Side-chain swaps in an antibody Fv modelled against a Hafnia alvei transcriptional regulator

The target, a transcriptional regulator from Hafnia alvei or possibly one domain of it, has the sequence: MDLKTYLKSNRITQQQFADIVGCSQSSISSVIKGKSKFGPETAVEVAAATNYEVTPHELRPTIFIRPTDGIPEEHQNTTKEN

The starting Fv has the sequence: VH: QVQLQESGPGLVKPSETLSLTCTVSGGSDSGRPVAWGWIRQPPGKGLEWIGSIFKSGSPTYNPSLKSRVTISVDTSKNQFSLKMNSMTAADTAVYYCARGRVYIAKGSGGFITFAAAYWGQGTLVTVSS VL: QSALTQPPSVSGAPGQRVAISCTGSSANDGAVFYVHWYQQLPRTAPKLLIYGNKLRASGVPDRFSGSQSGTSASLVITGLQPEDEADYFCQSLDSSLGAQVFGTGTKVTVL

Computed backbone of the complex, before any changes:
């Protein structure tokens, strides 16, 4: 799912999520609004914080081309596609 | 190979402040957010979470200890610290620092749990005159 | 309201199966979610066994398994070995407090 939907459905504020992943709230806001993109390392960290409900592929499809790219092998058996 | 080492005094007088530092060395957990935590264990008893801190410097505390606990991080030194005021004999315990992977508790409004994959050896702190 | 409830002890003979429960205080407000399990050998730091309910930490044998449902979680040890004699702690979030909580601990004895 996209990051905006993930945060809304889990009742997580952008500031709370920023604290967890170690970036600024303005960076998260900018990415959600489509004004910027996470770098590849940050995209993997964001995805990991969501337990891969938001995947690196969904955050950066031009870098993580396949749906499981950037997901550790031990987490691929627990990843849900939908 | 992440390694953690607690440092600080092993003996604290009643009513005084405990000050411990944890030094983190070695590589990081690639691709996953981490938190640093303090956990204590009174002799012969169970584990008690004291508090945790993110890289941002944002702490969370055990509500039963919050009034007398401060956790801080110095990322330039790869260190984080614990200060606990007003020590009593009931605070005698082995104090562990730990580092763990962060997991968002789904549906909790942004609360987290962390899996402490790396622990220090622990340091016994005795509160005695 | 602060600790997860575990049985104080369980025992089994070598090769047997033991199960350790970890129970929250109430169904909705004390739900156990992303339960982690630790093994603590005498006079050592705890060691992570299971994280995220069921994922084994690096180097943990597959005879250790975890599961979670509602306000309860379980650690199962199959093919019990003498080296499994230790204290075991669960850990989760108390969502009503926003705090990390450990279980009361279970001593596993190998007969």
């Amino acid at each position: 799912m996209d990051l905006k939907t993930y945060l809304k459905s889990n009742r997580i504020t952008q500031q709370q999520f920023a604290d967890i992943v170690g970036c600024s709230q303005s960076s998260i806001s900018s990415v959600i609004k489509g004004k910027s993109k996470f770098g590849p390392e940050t995209a993997v960290e964001v995805a990991a914080a969501t337990n891969y409900e938001v995947t690196p592929h969904e955050l950066r499809p031009t870098i993580f081309i396949r749906p499981t790219d950037g997901i550790p092998e031990e987490h691929q058996n627990t990843t849900k596609e939908n | 190979q992440v390694q953690l080492q607690e440092s600080g005094p092993g003996l604290v007088k009643p009513s005084e402040t405990l000050s411990l530092t944890c030094t983190v060395s070695g590589g990081s957990d690639s691709g996953r957010p981490v938190a640093w935590g303090w956990i204590r264990q009174p002799p012969g008893k169970g584990l008690e979470w004291i508090g945790s801190i993110f890289k941002s410097g944002s702490p969370t505390y055990n509500p039963s200890l919050k009034s007398r606990v401060t956790i801080s991080v110095d990322t330039s030194k790869n260190q984080f610290s614990l200060k606990m005021n007003s020590m009593t004999a009931a605070d005698t315990a082995v104090y562990y620092c730990a580092r763990g992977r962060v997991y968002i508790a789904k549906g909790s409004g942004g609360f987290i749990t962390f899996a402490a994959a790396y622990w220090g050896q622990g340091t016994l702190v005795t509160v005695s005159s | 309201q602060s600790a997860l409830t575990q049985p104080p002890s369980v025992s089994g003979a070598p090769g047997q199966r033991v199960a350790i429960s970890c129970t929250g205080s109430s169904a909705n407000d004390g739900a156990v979610f992303y339960v982690h399990w630790y093994q603590q050998l005498p006079r050592t730091a705890p060691k992570l066994l299971i994280y995220g309910n069921k994922l084994r930490a690096s180097g943990v044998p597959d005879r250790f398994s975890g599961s979670q449902s509602g306000t309860s979680a379980s650690l199962v040890i199959t093919g019990l070995q003498p080296e499994d004699e230790a204290d075991y702690f669960c850990q989760s979030l108390d969502s009503s407090l926003g705090a990390q909580v450990f279980g009361t601990g279970t001593k596993v004895t190998v007969l």

The site comprises helical residues N10, Q16 to V21 and E45 to A49, together with loop residues I12 and E53. The starting Fv approaches it through the three heavy-chain CDRs. Residues are numbered sequentially along each chain; H: and L: mark the heavy and light chains, and target residues have no prefix. All structures are models, and every effect on binding is computed from them, not measured. Each design is made from and compared with the incumbent, the best design so far.

(1) The swap L:S95V, in CDR-L3, is predicted to improve binding. Neither serine nor valine keeps a steady contact with the target, although H:S58 gains a hydrogen bond to D19 elsewhere. Any benefit is presumably indirect, and the contacts do not show how it arises. This design becomes the incumbent.

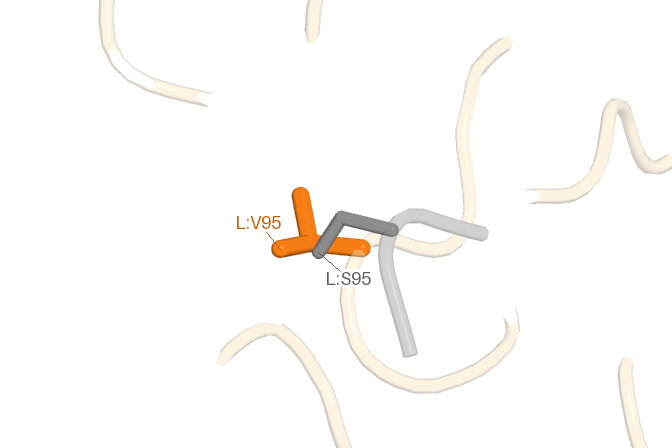
L:S95V, with no target residue near enough to draw; close-ups show the old side chain in gray, the new one in orange and target residues in blue. Here and below, any dashes link polar atoms that lie close in one sampled model; some don't hold up in repeat predictions, and the text doesn't count them.

(2) Together, H:P33R in CDR-H1 and H:S58N in CDR-H2 underperform in silico. The proline lies against I20, V21, E45 and A49. Arginine forms a salt bridge with E45 and a main-chain hydrogen bond with I20, but neighbouring H:R32 loses its hold on A48 and N51. Asparagine reproduces the serine's contacts with D19. A long, charged side chain may suit this largely nonpolar patch poorly, though neither swap is isolated. Both are dropped.

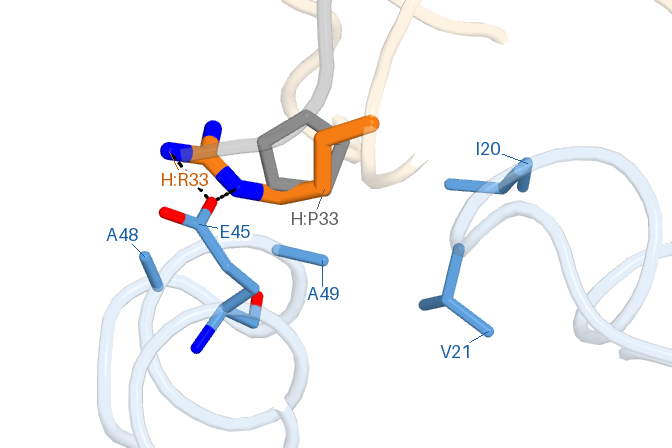
H:P33R with target residues I20, V21, E45, A48 and A49.

(3) A design combining H:R32S in CDR-H1 with H:A115S in CDR-H3 outperforms the incumbent in silico. Serine gives up the arginine's hydrogen bonds to N51 and the A48 backbone, and only grazes the target. Meanwhile H:P33 settles against A48, and H:Y103 against A49 and N51, suggesting that the smaller residue makes room for them. Position H:115 has no steady contact before or after. The credit cannot be divided, and both swaps are carried forward.

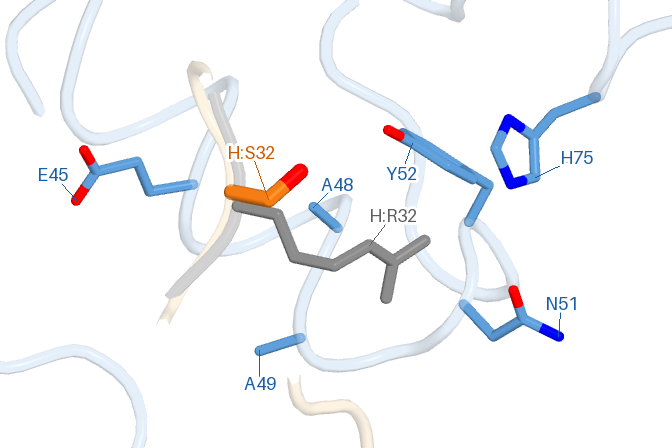
H:R32S with target residues E45, A48, A49, N51, Y52 and H75.

(4) H:K106P, in CDR-H3, is predicted to impair binding. The lysine rests against E53 and forms a salt bridge with it, whereas proline scarcely reaches that residue. L:K54 also loses contact with T78. The missing charge pair is the simplest explanation, although proline may also constrain the loop. Lysine stays.

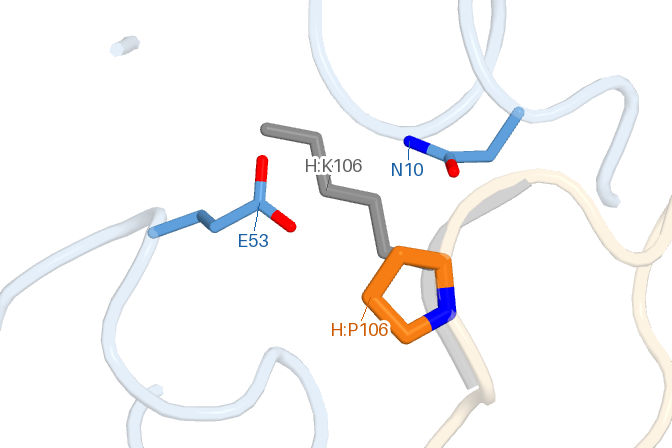
H:K106P with target residues N10 and E53.

(5) With H:G110A, also in CDR-H3, the design underperforms by a wide margin in silico. Glycine only brushes N10 and I12, while alanine packs against I12, and the L:K54 contact with T78 is again lost. These small changes do not explain so large a penalty. The loop may need a backbone conformation that favors glycine, which is retained.

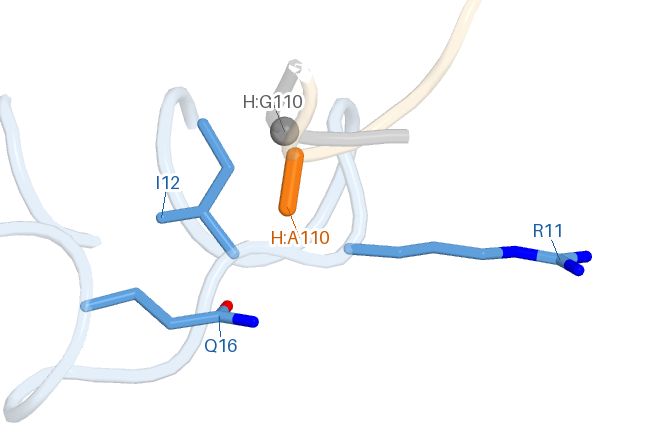
H:G110A with target residues R11, I12 and Q16.

(6) The CDR-H2 swap H:F54Y leaves predicted binding essentially unchanged. Both rings lie on D19 and I20, so the added hydroxyl appears to be tolerated. H:I104 trades contact with I20 for N10, and H:G110 gains a main-chain hydrogen bond to N10. L:K54 loses T78 here too, which argues against that loss explaining the two preceding results. The incumbent stands.

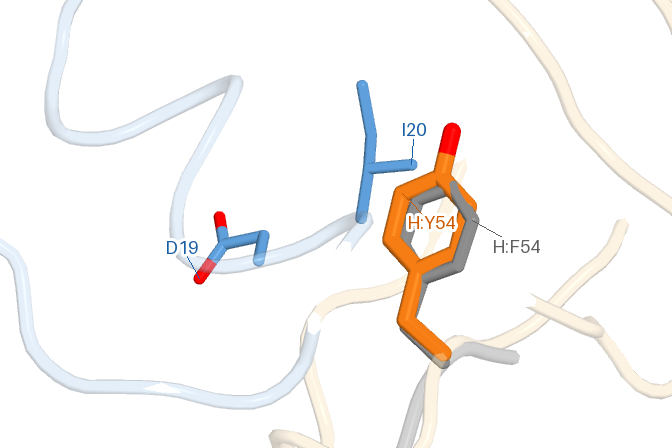
H:F54Y with target residues D19 and I20.

(7) Pairing H:P33I with H:F54H is predicted to impair binding severely. Isoleucine keeps the proline's contacts with E45 and A49 but exchanges I20 and A48 for V21. Histidine, smaller and more polar than phenylalanine, leaves D19 and hardly meets I20. H:S56 and H:S58 also lose D19. The release of CDR-H2 from this helix is a plausible cause, but either swap could be responsible, and neither is kept.

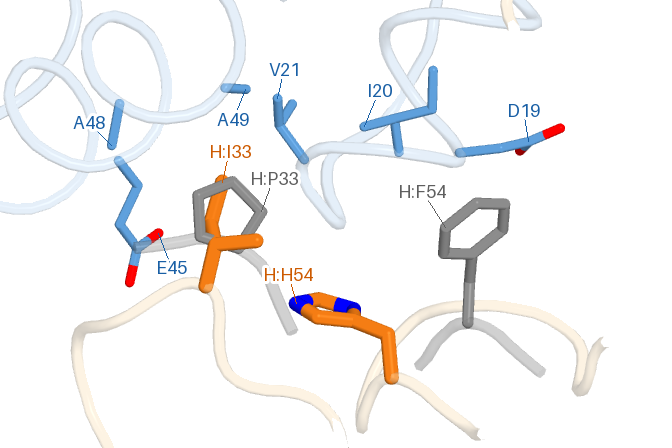
H:P33I and H:F54H with target residues D19, I20, V21, E45, A48 and A49.

(8) H:I112T, in CDR-H3, outperforms the incumbent in silico. Threonine is branched like isoleucine but smaller and more polar, and it still packs against I20. Elsewhere, the hydrogen bond from H:S56 moves from the side chain of D19 to its backbone, and H:I104 loses Y6. Less bulk beside I20 may let the loops settle better, though the contacts give no clear reason. The swap joins the incumbent.

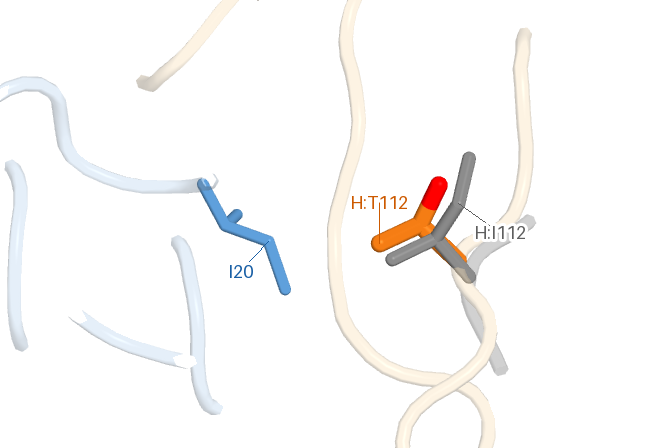
H:I112T with target residue I20.

(9) The design carrying H:S58D and the CDR-H3 swap H:G109R performs on a par with the incumbent in silico. Aspartate keeps the serine's contact with D19, and arginine lies against R11, which glycine only skims. Each thus sits near a like charge, and H:F54 loses D19. Added packing or exposure to solvent may offset the repulsion. Neither swap is adopted.

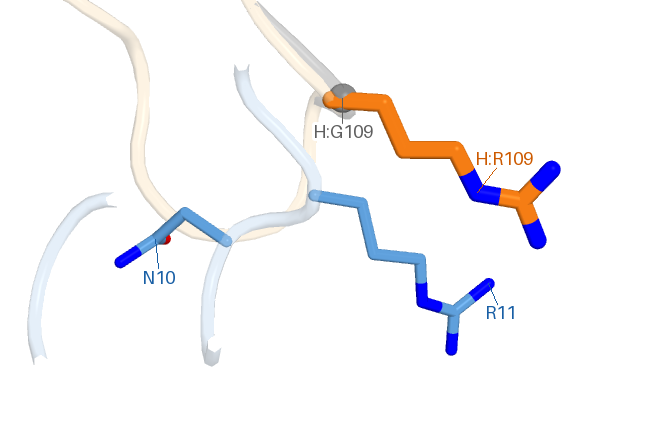
H:G109R with target residues N10 and R11.

(10) L:K54I, in CDR-L2, is predicted to make little difference to binding. In the current incumbent the lysine touches T79, near the target's C-terminus, and isoleucine touches T78 instead. The positive charge seems dispensable here, but removing it brings no advantage, so lysine remains.

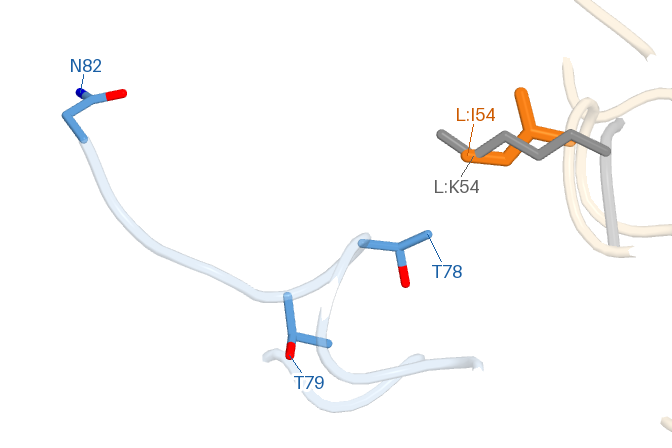
L:K54I with target residues T78, T79 and N82.

(11) At the same position, L:K54R roughly matches the incumbent in silico. Arginine retains the charge and replaces packing on T79 with a hydrogen bond to the T78 backbone. With three side chains faring alike, this contact appears to be peripheral. The swap is set aside.

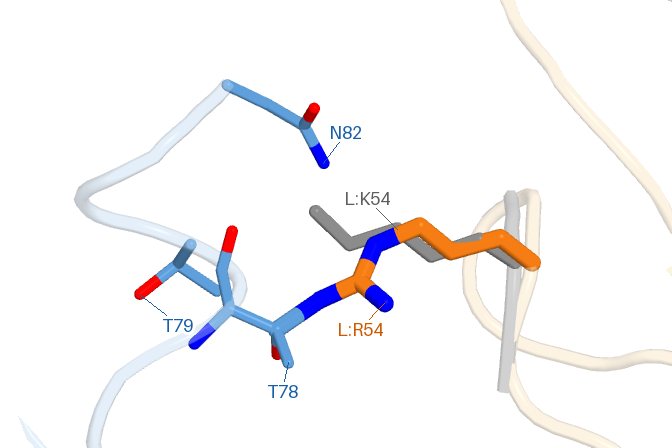
L:K54R with target residues T78, T79 and N82.

(12) Predicted binding is about the same after H:G31D in CDR-H1. Glycine passes lightly over V44, E45 and A48, while aspartate packs against V44. A carboxylate gains little from a nonpolar neighbour, which may be why the new contact goes unrewarded. The incumbent is unchanged.

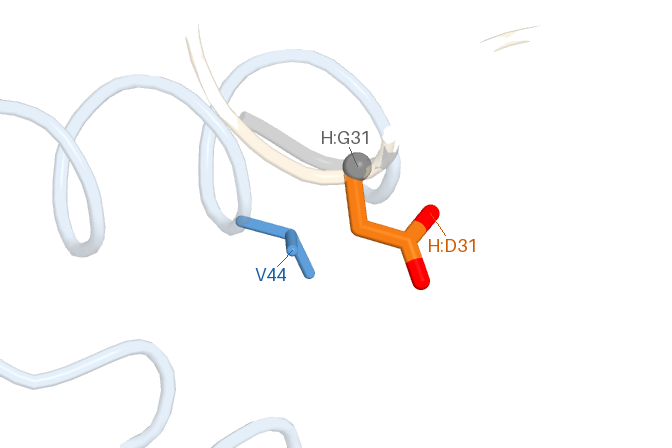
H:G31D with target residue V44.

(13) H:S58A neither outperforms nor underperforms appreciably in silico. Alanine packs against D19 just as serine does. The hydroxyl, which has no hydrogen bond to the target in this incumbent, therefore seems unnecessary. Serine is nevertheless kept, as the swap offers no gain.

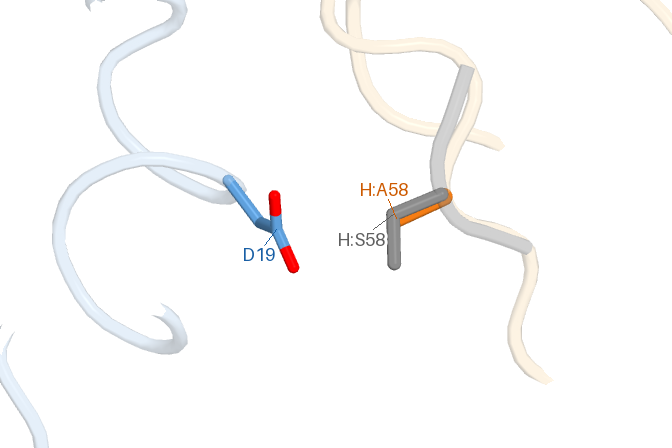
H:S58A with target residue D19.

(14) H:S56D, in CDR-H2, is predicted to impair binding greatly. Serine packs against D19 and hydrogen-bonds to its backbone. Aspartate keeps the packing but loses the bond and sets one negative charge beside another. Since a similar charge at H:58 is tolerated in design 9, the lost bond or a more confined setting probably matters as well. The swap is rejected.

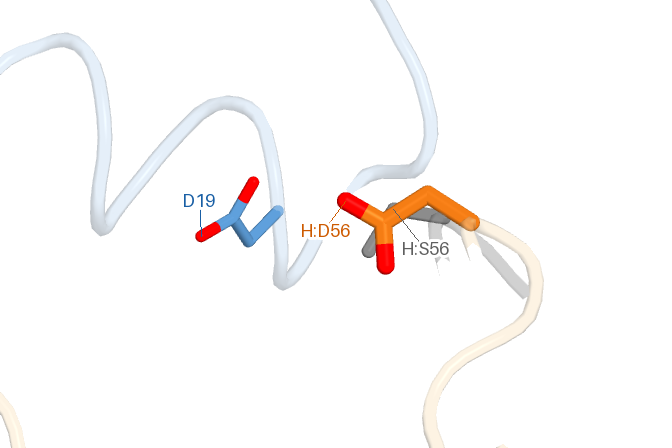
H:S56D with target residue D19.

(15) The CDR-H3 swap H:I104P underperforms in silico. Isoleucine packs against I12, F17 and I20 and shares a main-chain hydrogen bond with A49. Proline keeps I12 and I20 but no longer reaches F17, and the bond disappears, consistent with proline's lack of an amide hydrogen. H:G107 gains a bond to N10 and H:S56 returns to the D19 side chain, apparently without compensating. Isoleucine stays.

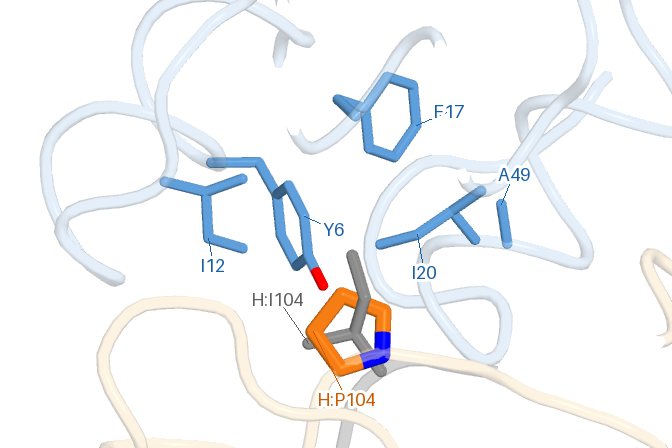
H:I104P with target residues Y6, I12, F17, I20 and A49.

The best design overall is design 8, which carries L:S95V, H:R32S, H:A115S and H:I112T. It far outperforms the starting Fv in silico, and its interface is modelled with confidence.

Its sequence is: VH: QVQLQESGPGLVKPSETLSLTCTVSGGSDSGSPVAWGWIRQPPGKGLEWIGSIFKSGSPTYNPSLKSRVTISVDTSKNQFSLKMNSMTAADTAVYYCARGRVYIAKGSGGFTTFSAAYWGQGTLVTVSS VL: QSALTQPPSVSGAPGQRVAISCTGSSANDGAVFYVHWYQQLPRTAPKLLIYGNKLRASGVPDRFSGSQSGTSASLVITGLQPEDEADYFCQSLDVSLGAQVFGTGTKVTVL

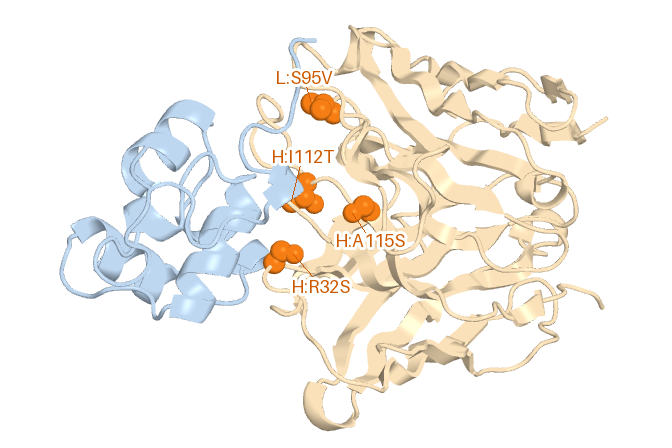
The final complex, with the target in pale blue, the binder in pale orange and the side chains that differ from the start as orange spheres.

Against this target, the predictions favor an interface built around the nonpolar patch of I12, F17 and I20. H:104 suits a branched hydrophobic residue with a backbone free to bond to A49, while the smaller threonine is preferred to isoleucine at H:112. On D19 and I20, they favor phenylalanine or tyrosine at H:54 and a small hydrogen-bond donor at H:56. E53 is best met by a positive side chain at H:106. Along E45 to N51, the favored arrangement has H:P33 and H:Y103 against the target with a small residue at H:32, although the evidence for H:32 and H:33 comes only from paired swaps.

The predictions disfavor an acid at H:56, proline at H:104 or H:106, and even a methyl group at H:110. Positions H:31, H:58 and L:54 tolerate the alternatives tried without benefiting from them. An added contact is therefore not enough by itself, and the favored designs are those that preserve the central packing and its polar anchors.